Mutations of a minibinder against ATP synthase subunit delta

The target is the delta subunit of ATP synthase from Myxococcota, possibly represented here by a single domain. In bacteria, this subunit helps tie the enzyme's catalytic head to its peripheral stalk.

Target sequence: MIPGSLARRYARALLQLADTPIQREIFGRDIASFVRVAATHELGKPSLMDVLDSGAYLVAERRAILQKVLERMSLDATVAKFLLFVFERGRIAGVPQIAGQYAEMSDALSGRVHAKLTSARPLPADAVNKIKAALERATGKTILIESAVDPELIGGVVTQVGSVVYDGSLKTQLGNIRNSLRG

The binder is a helical miniprotein of 65 residues, with the starting sequence: MSDEEFDEAIRRLKEMYRKMNPEEREELEAYLEREIEEARRRGGGDDEDELENLDIMYFIALQMS

A model of the two together, with the target as the first chain:
Amino acid sequence: MIPGSLARRYARALLQLADTPIQREIFGRDIASFVRVAATHELGKPSLMDVLDSGAYLVAERRAILQKVLERMSLDATVAKFLLFVFERGRIAGVPQIAGQYAEMSDALSGRVHAKLTSARPLPADAVNKIKAALERATGKTILIESAVDPELIGGVVTQVGSVVYDGSLKTQLGNIRNSLRG
Amino acid sequence: MSDEEFDEAIRRLKEMYRKMNPEEREELEAYLEREIEEARRRGGGDDEDELENLDIMYFIALQMS
Repeated sequence: MIPGSLARRYARALLQLADTPIQREIFGRDIASFVRVAATHELGKPSLMDVLDSGAYLVAERRAILQKVLERMSLDATVAKFLLFVFERGRIAGVPQIAGQYAEMSDALSGRVHAKLTSARPLPADAVNKIKAALERATGKTILIESAVDPELIGGVVTQVGSVVYDGSLKTQLGNIRNSLRG
Repeated sequence: MSDEEFDEAIRRLKEMYRKMNPEEREELEAYLEREIEEARRRGGGDDEDELENLDIMYFIALQMS
């Protein structure tokens, strides 16, 4: 783990290297892919991240391992160089934090907000689409809906938009969304 | 240094680098290398934050080429 402020600094650096929104998306995808690969391990064996962060190996050995992994993943060249840079600073174990910060910043710049709808039963697609449209009108942002079912939920839908949670009866929440539609 | 000041510093570095000819770019990179090496020799304390920022700025400059 690294300090949150340092993770933000690295994430901001990578973000500033993207010249286009498409590059910004590619960088986010690639760093997330590395995080998944680095966390993978067989039971009883160290993960790639454990090896890269281990004092039991020479830096040159760990660098060579990282370089081979990056070559096989065929990441964007800027992301590969960035990961090597983070490694050289002794911060490779902080890459999951950096990737998380990058994703938040990238989503904000793209006007994307994740909304999670939790309901006792699956919502009809029509209802989900109306909620999405209402949220998009209310926020002015693109809303990415995730639906989840929690059978233990007592009557209604819990909606989380970004960091804000709307919790109440389905009738109340739909009323709030309908009022947003009337503007 | 705030996050906003850091972002502005990086933005200005990129603007400067784009306007420089190859000789000027080499001079900037050499300057940053010297500042990083001097910060490492001083060690610890307040210089650790400066070293991190300098390292990041140098990395950014190298990607601009």

The site is mostly helical and draws on two stretches of the target. One runs from Ser5 to Asp19 and includes Arg8, Arg9, Arg12, Ala13, Gln16 and Leu17; the other supplies Lys81, Phe82, Phe85, Arg89 and Arg91. The binder meets this surface with its N-terminus and its first and third helices. All structures and outcomes below come from a structure prediction model, and none has been tested experimentally. Each mutant is made from the best design so far and compared with it.

1. The mutant combining D55E, I56S and I60L, all in the binder's third helix, shows a large predicted loss. In the starting design, Asp55 lies against the target's Phe85 and forms a salt bridge with Arg89, Ile56 rests on Arg9, Tyr10 and Phe85, and Ile60 covers Ala13 and Leu17. The model cannot place the mutant reliably, so its contacts are unknown. Replacing isoleucine with a small, polar serine plausibly removes important nonpolar surface, although the other mutations may share the blame. The starting design is kept.

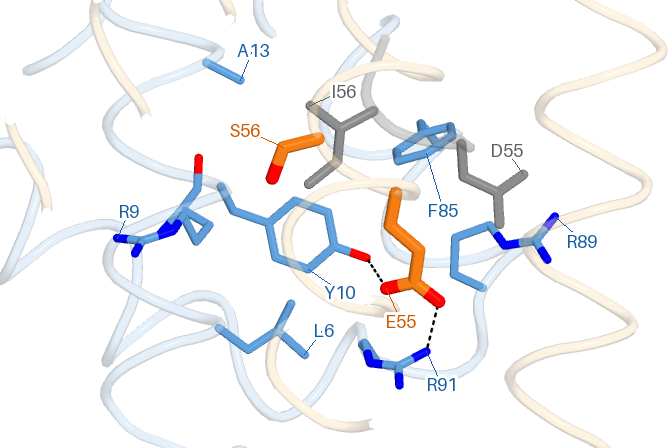
D55E and I56S near the target's Arg9, Tyr10, Phe85 and Arg89, with old side chains in gray, new ones in orange and target residues in blue. These views use one predicted model apiece and draw its polar contacts as dashes; the discussion ignores those that don't recur across predictions.

2. With D3Q in the first helix and Q63A in the third, the binder is much less likely to bind, by the model. Its Asp3 forms salt bridges with the target's Arg8, Arg9 and Arg12, whereas Gln3 here only grazes Arg9 and Arg12. Ala63 still meets the target's Leu17 but lacks the reach of glutamine to Lys81. The backbones of the binder's Met1 and Ser2 also lose their hydrogen bonds to Arg9, while its Asp49 gains a salt bridge there. Both ends of the interface appear to loosen, and the cost cannot be assigned to either mutation alone. Neither is retained.

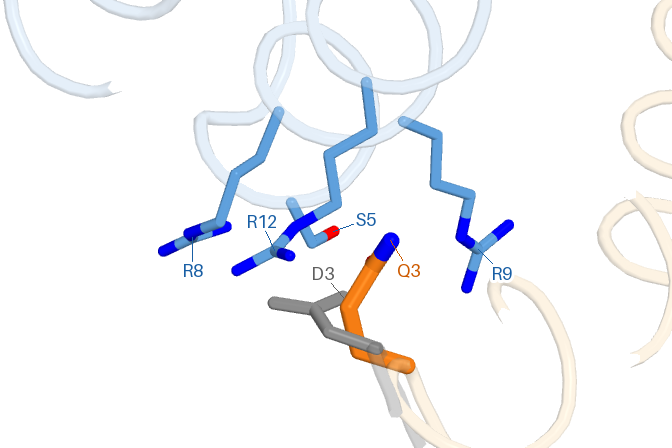
D3Q beside the target's Ser5, Arg8, Arg9 and Arg12.

3. D7S and R11Y in the first helix, together with F59Q in the third, bring a steep predicted loss. Before mutation, the binder's Asp7 pairs with the target's Arg12 and hydrogen-bonds to Gln16 through its backbone, and Arg11 only brushes Gln16. Phe59 sits among the target's Leu17, Lys81, Phe82 and Phe85. No dependable complex emerges for the mutant. Serine cannot supply the salt bridge, and glutamine is a poor substitute for a ring in such nonpolar surroundings, so either could account for the result. The starting design stands.

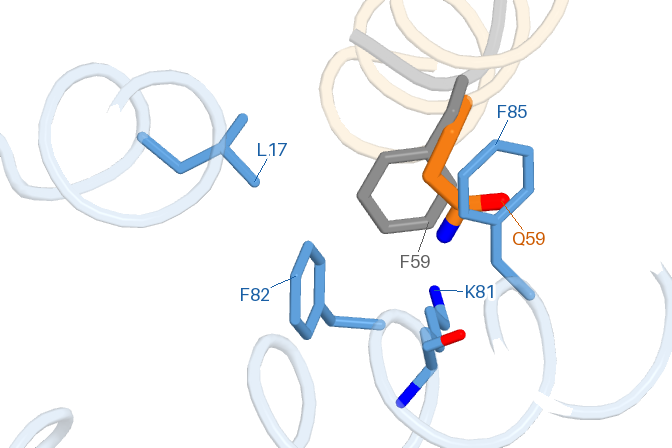
F59Q among the target's Leu17, Lys81, Phe82 and Phe85.

4. The next mutant carries D7E in the first helix with N53G and F59D in the third, and the model rates it far less likely to bind. Its position on the target is too uncertain for contacts to be read. Glu7 preserves the charge that faces the target's Arg12, but Gly53 has no side chain to replace the hydrogen bond from Asn53 to Arg9, and glycine tends to destabilize helices. Asp59 would put a charge against the target's Phe82 and Phe85. Taken with mutant 3, this suggests a need for a hydrophobic residue at binder position 59, though both mutants also alter Asp7. The mutations are dropped.

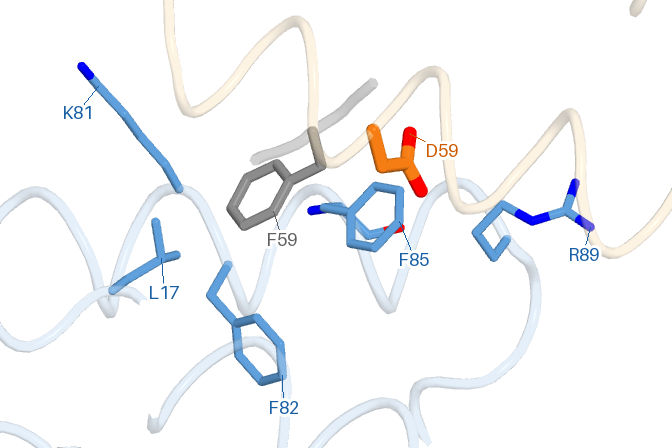
F59D, with the mutant laid onto the earlier design's pose, near the target's Leu17, Lys81, Phe82, Phe85 and Arg89.

5. I60F, alone in the third helix, gives a predicted gain. Like isoleucine, Phe60 covers the target's Ala13 and Leu17, and it also extends to Gln16. The short side chain of Ala13 probably leaves room that a broad ring fills better. Contacts shift in the binder's first helix as well: Asp3 gives up Arg12 and its salt bridge with Arg8, leaning on Arg8 instead and hydrogen-bonding to Ser5, while Asp7 gains a salt bridge to Arg8. As the only mutation, I60F can take the credit, and this mutant becomes the best design so far.

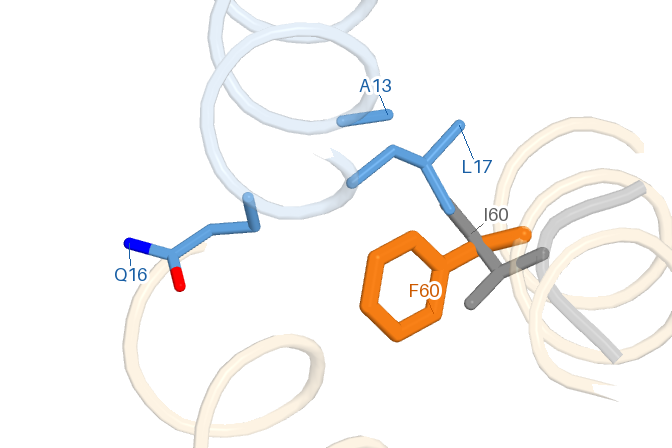
I60F next to the target's Ala13, Gln16 and Leu17.

6. Adding E52D and M64L, both in the third helix, makes the binder more likely to bind, by the model. The shorter Asp52 keeps the salt bridge to the target's Arg91 and the contact with Leu6, but no longer touches or hydrogen-bonds to Tyr10. Leu64 lies against the target's Leu17, as methionine does, and the binder's Ile56 regains contact with Arg9. These contacts do not readily explain the improvement; one possibility is that leucine offers similar nonpolar surface with less flexibility. Both mutations are carried forward, with their separate contributions unresolved.

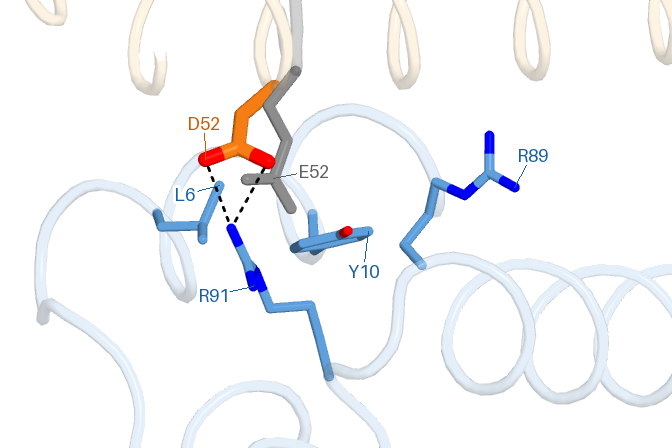
E52D with the target's Leu6, Tyr10, Arg89 and Arg91.

7. S2T, in the binder's N-terminal loop, leaves predicted binding essentially unchanged. Serine and threonine both hydrogen-bond to the target's Arg9 through the backbone, which likely explains why an extra methyl group on the side chain matters so little. Ser2 stays.

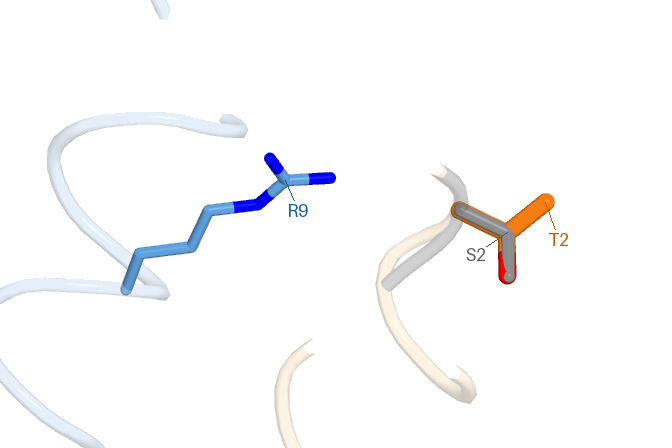
S2T beside the target's Arg9.

8. A large predicted loss follows F60L and L64V in the third helix. In the best design so far, Phe60 spans the target's Ala13, Gln16 and Leu17, and Leu64 also touches Leu17; for the mutant, the model settles on no trustworthy arrangement. Both replacements are hydrophobic but smaller, and valine is less suited to a helix than leucine. Size and shape therefore seem to matter around the target's Leu17, beyond hydrophobicity alone. Phe60 and Leu64 are retained.

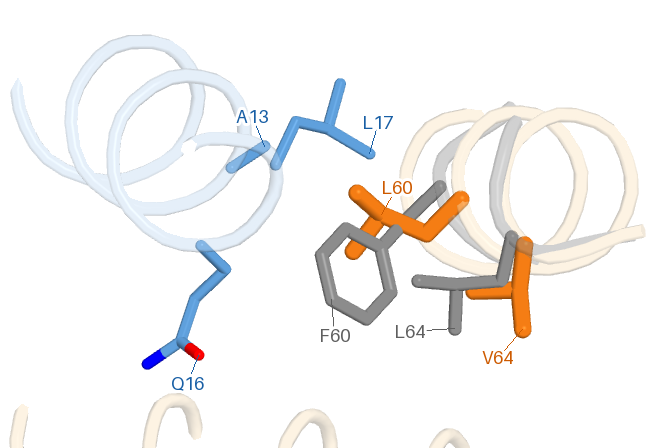
F60L and L64V around the target's Ala13, Gln16 and Leu17.

9. Pairing S2T with I10L in the first helix produces no clear predicted change. Thr2 again keeps the backbone hydrogen bond to the target's Arg9. Where Ile10 meets only Gln16, Leu10 also reaches Arg12 and Ala13. The binder's Asp7 and Arg11 gain hydrogen bonds to Gln16, but Asp7 loses its salt bridge to Arg8. These changes may offset one another, and a wider set of contacts need not mean a better design. The mutant is not adopted.

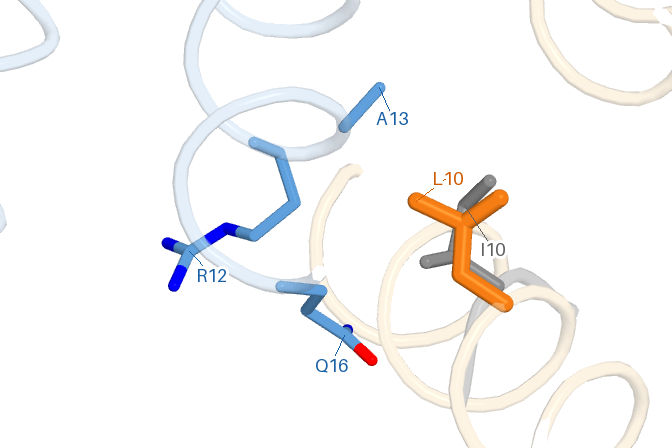
I10L facing the target's Arg12, Ala13 and Gln16.

10. I10V in the first helix and F60E in the third leave the binder far less likely to bind, by the model. The original residues both touch the target's Gln16, and Phe60 also covers Ala13 and Leu17. The mutant has no reliable placement. Valine trims a little nonpolar surface, but glutamate is the more drastic substitution, bringing a charge to a patch where the phenylalanine ring is favored. Although the target site is rich in arginine, this part of it seems unsuited to an acid. Both mutations are discarded.

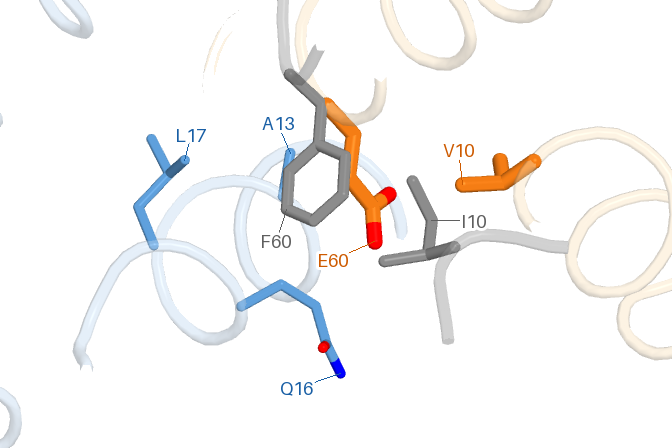
F60E and I10V near the target's Ala13, Gln16 and Leu17.

11. For D3S in the first helix with L64A in the third, the outcome is a large predicted loss. Asp3 at this stage forms salt bridges with the target's Arg8 and Arg9, whereas Ser3 hardly reaches Arg8, and the binder's Ser2 loses its backbone hydrogen bond to Arg9. Ala64 makes only glancing contact with Leu17, although the binder's Gln63 now touches Lys81. As in mutant 2, the interface thins at both ends, perhaps here because both new side chains are too short. The best design so far is unchanged.

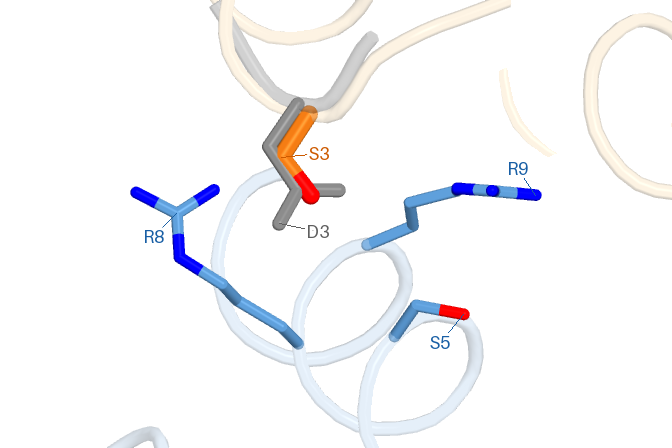
D3S by the target's Ser5, Arg8 and Arg9.

12. D3Q, I10L and M16E, all in the first helix, together yield a predicted gain. Gln3 gives up the salt bridges of aspartate but lies along the target's Arg8 and Arg9, hydrogen-bonding to Arg9 and the backbone of Ser5. Leu10 moves from Gln16 to Arg12 and Ala13. The backbones of the binder's Asp7 and Arg11 gain hydrogen bonds to Gln16, while its Phe6 leaves Arg12. Binder position 16 has no persistent target contact as either methionine or glutamate, so any effect is probably indirect, perhaps through the binder's fold or overall charge. D3Q also appears in mutant 2, so its effect seems to depend on the accompanying residues. All three mutations enter the best design so far.

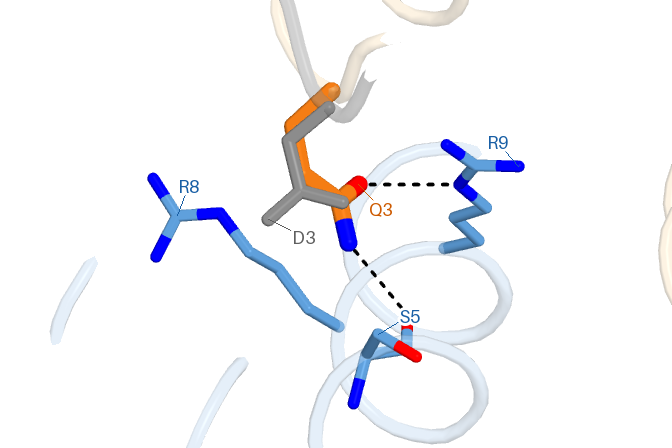
D3Q alongside the target's Ser5, Arg8 and Arg9.

13. The model finds the mutant with D52Q and Q63W, both in the third helix, much less likely to bind. Gln52 still touches the target's Leu6 but cannot form the salt bridge to Arg91. Trp63 keeps the contact with Leu17 and adds Lys81. Elsewhere in the binder, Phe59 gains contact with Leu17, Ile56 loses Phe85, and Arg40 moves away from the like-charged Arg89. The missing salt bridge is a plausible cause, though the bulky tryptophan may also shift the helix. Neither mutation is kept.

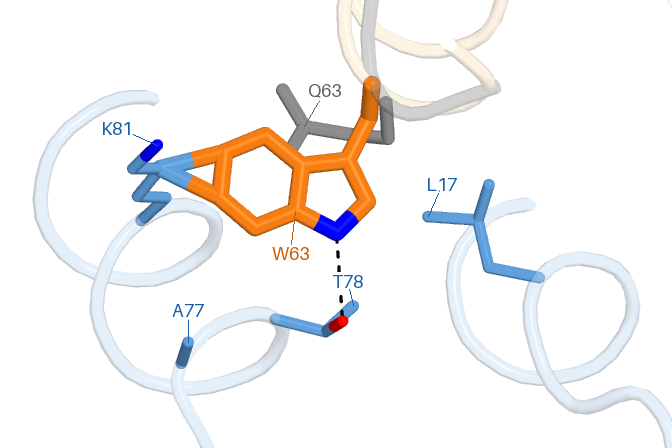
Q63W near the target's Leu17, Ala77, Thr78 and Lys81.

14. With F6W in the first helix and Q63R in the third, predicted binding stays about level. Trp6 retains the contact of phenylalanine with the target's Arg9, adds a hydrogen bond to its backbone and reaches Arg12. However, the binder's Met1 and Gln3 lose their hydrogen bonds to the target. Arg63 meets Leu17 and extends to Lys81, at the price of placing like charges close together. Benefits and costs may cancel, and Phe6 and Gln63 remain.

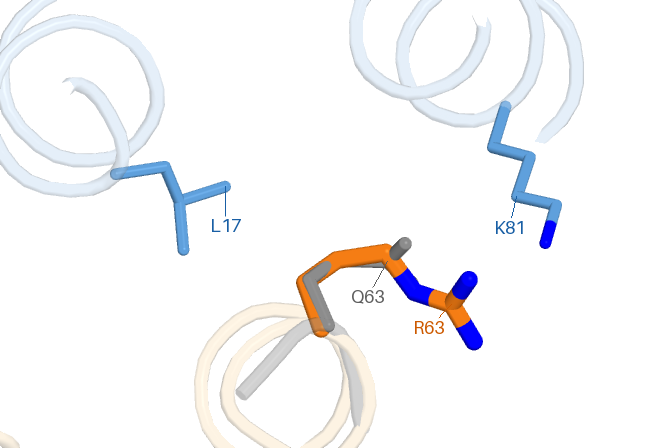
Q63R beside the target's Leu17 and Lys81.

15. Q3D, which restores the original residue in the first helix, makes no appreciable predicted difference. Asp3 exchanges the hydrogen bonds of glutamine to the target's Ser5 and Arg9 for salt bridges with Arg8 and Arg9. The binder's Asp7 gains a hydrogen bond to Gln16, and Asn53 no longer leans on Arg9. Either residue thus serves in this background, suggesting that the gain in mutant 12 owes more to M16E, I10L or their combination. Gln3 is retained.

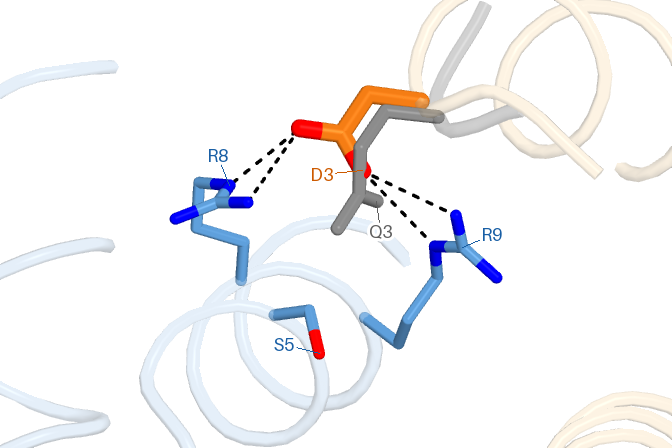
Q3D facing the target's Ser5, Arg8 and Arg9.

The best design overall is mutant 12, which carries D3Q, I10L, M16E, E52D, I60F and M64L relative to the start. It shows a large predicted gain over the starting design, and its interface is modelled with confidence.

Final sequence: MSQEEFDEALRRLKEEYRKMNPEEREELEAYLEREIEEARRRGGGDDEDELDNLDIMYFFALQLS

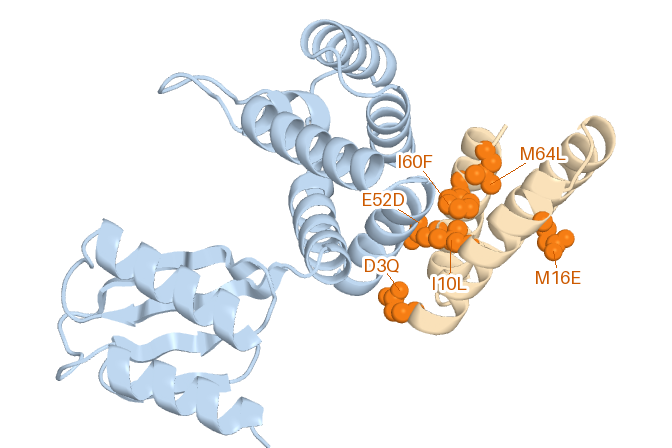
The final complex, with the target in pale blue, the binder in pale orange and side chains that differ from the start as orange spheres.

Against this target, the predictions favor a hydrophobic third helix flanked by polar contacts. The binder's Ile56 and Phe59 cover the target's Tyr10, Phe82 and Phe85 between them, while Phe60 and Leu64 meet Leu17. An aromatic ring at position 60 has the most direct support, being the one improvement obtained by a single mutation. Acids at binder positions 7, 52 and 55 pair with the target's Arg12, Arg91 and Arg89, and the binder's Lys14 and Arg18 pair with Asp19, although none of these pairings is tested alone. Position 3 accepts aspartate or glutamine in the final background, position 2 serine or threonine, and position 10 isoleucine or leucine. The predictions argue against polar or charged residues at 56, 59 and 60, small side chains at 63 and 64, and removal of the acid at 52, with the caveat that each warning comes from mutants carrying several mutations.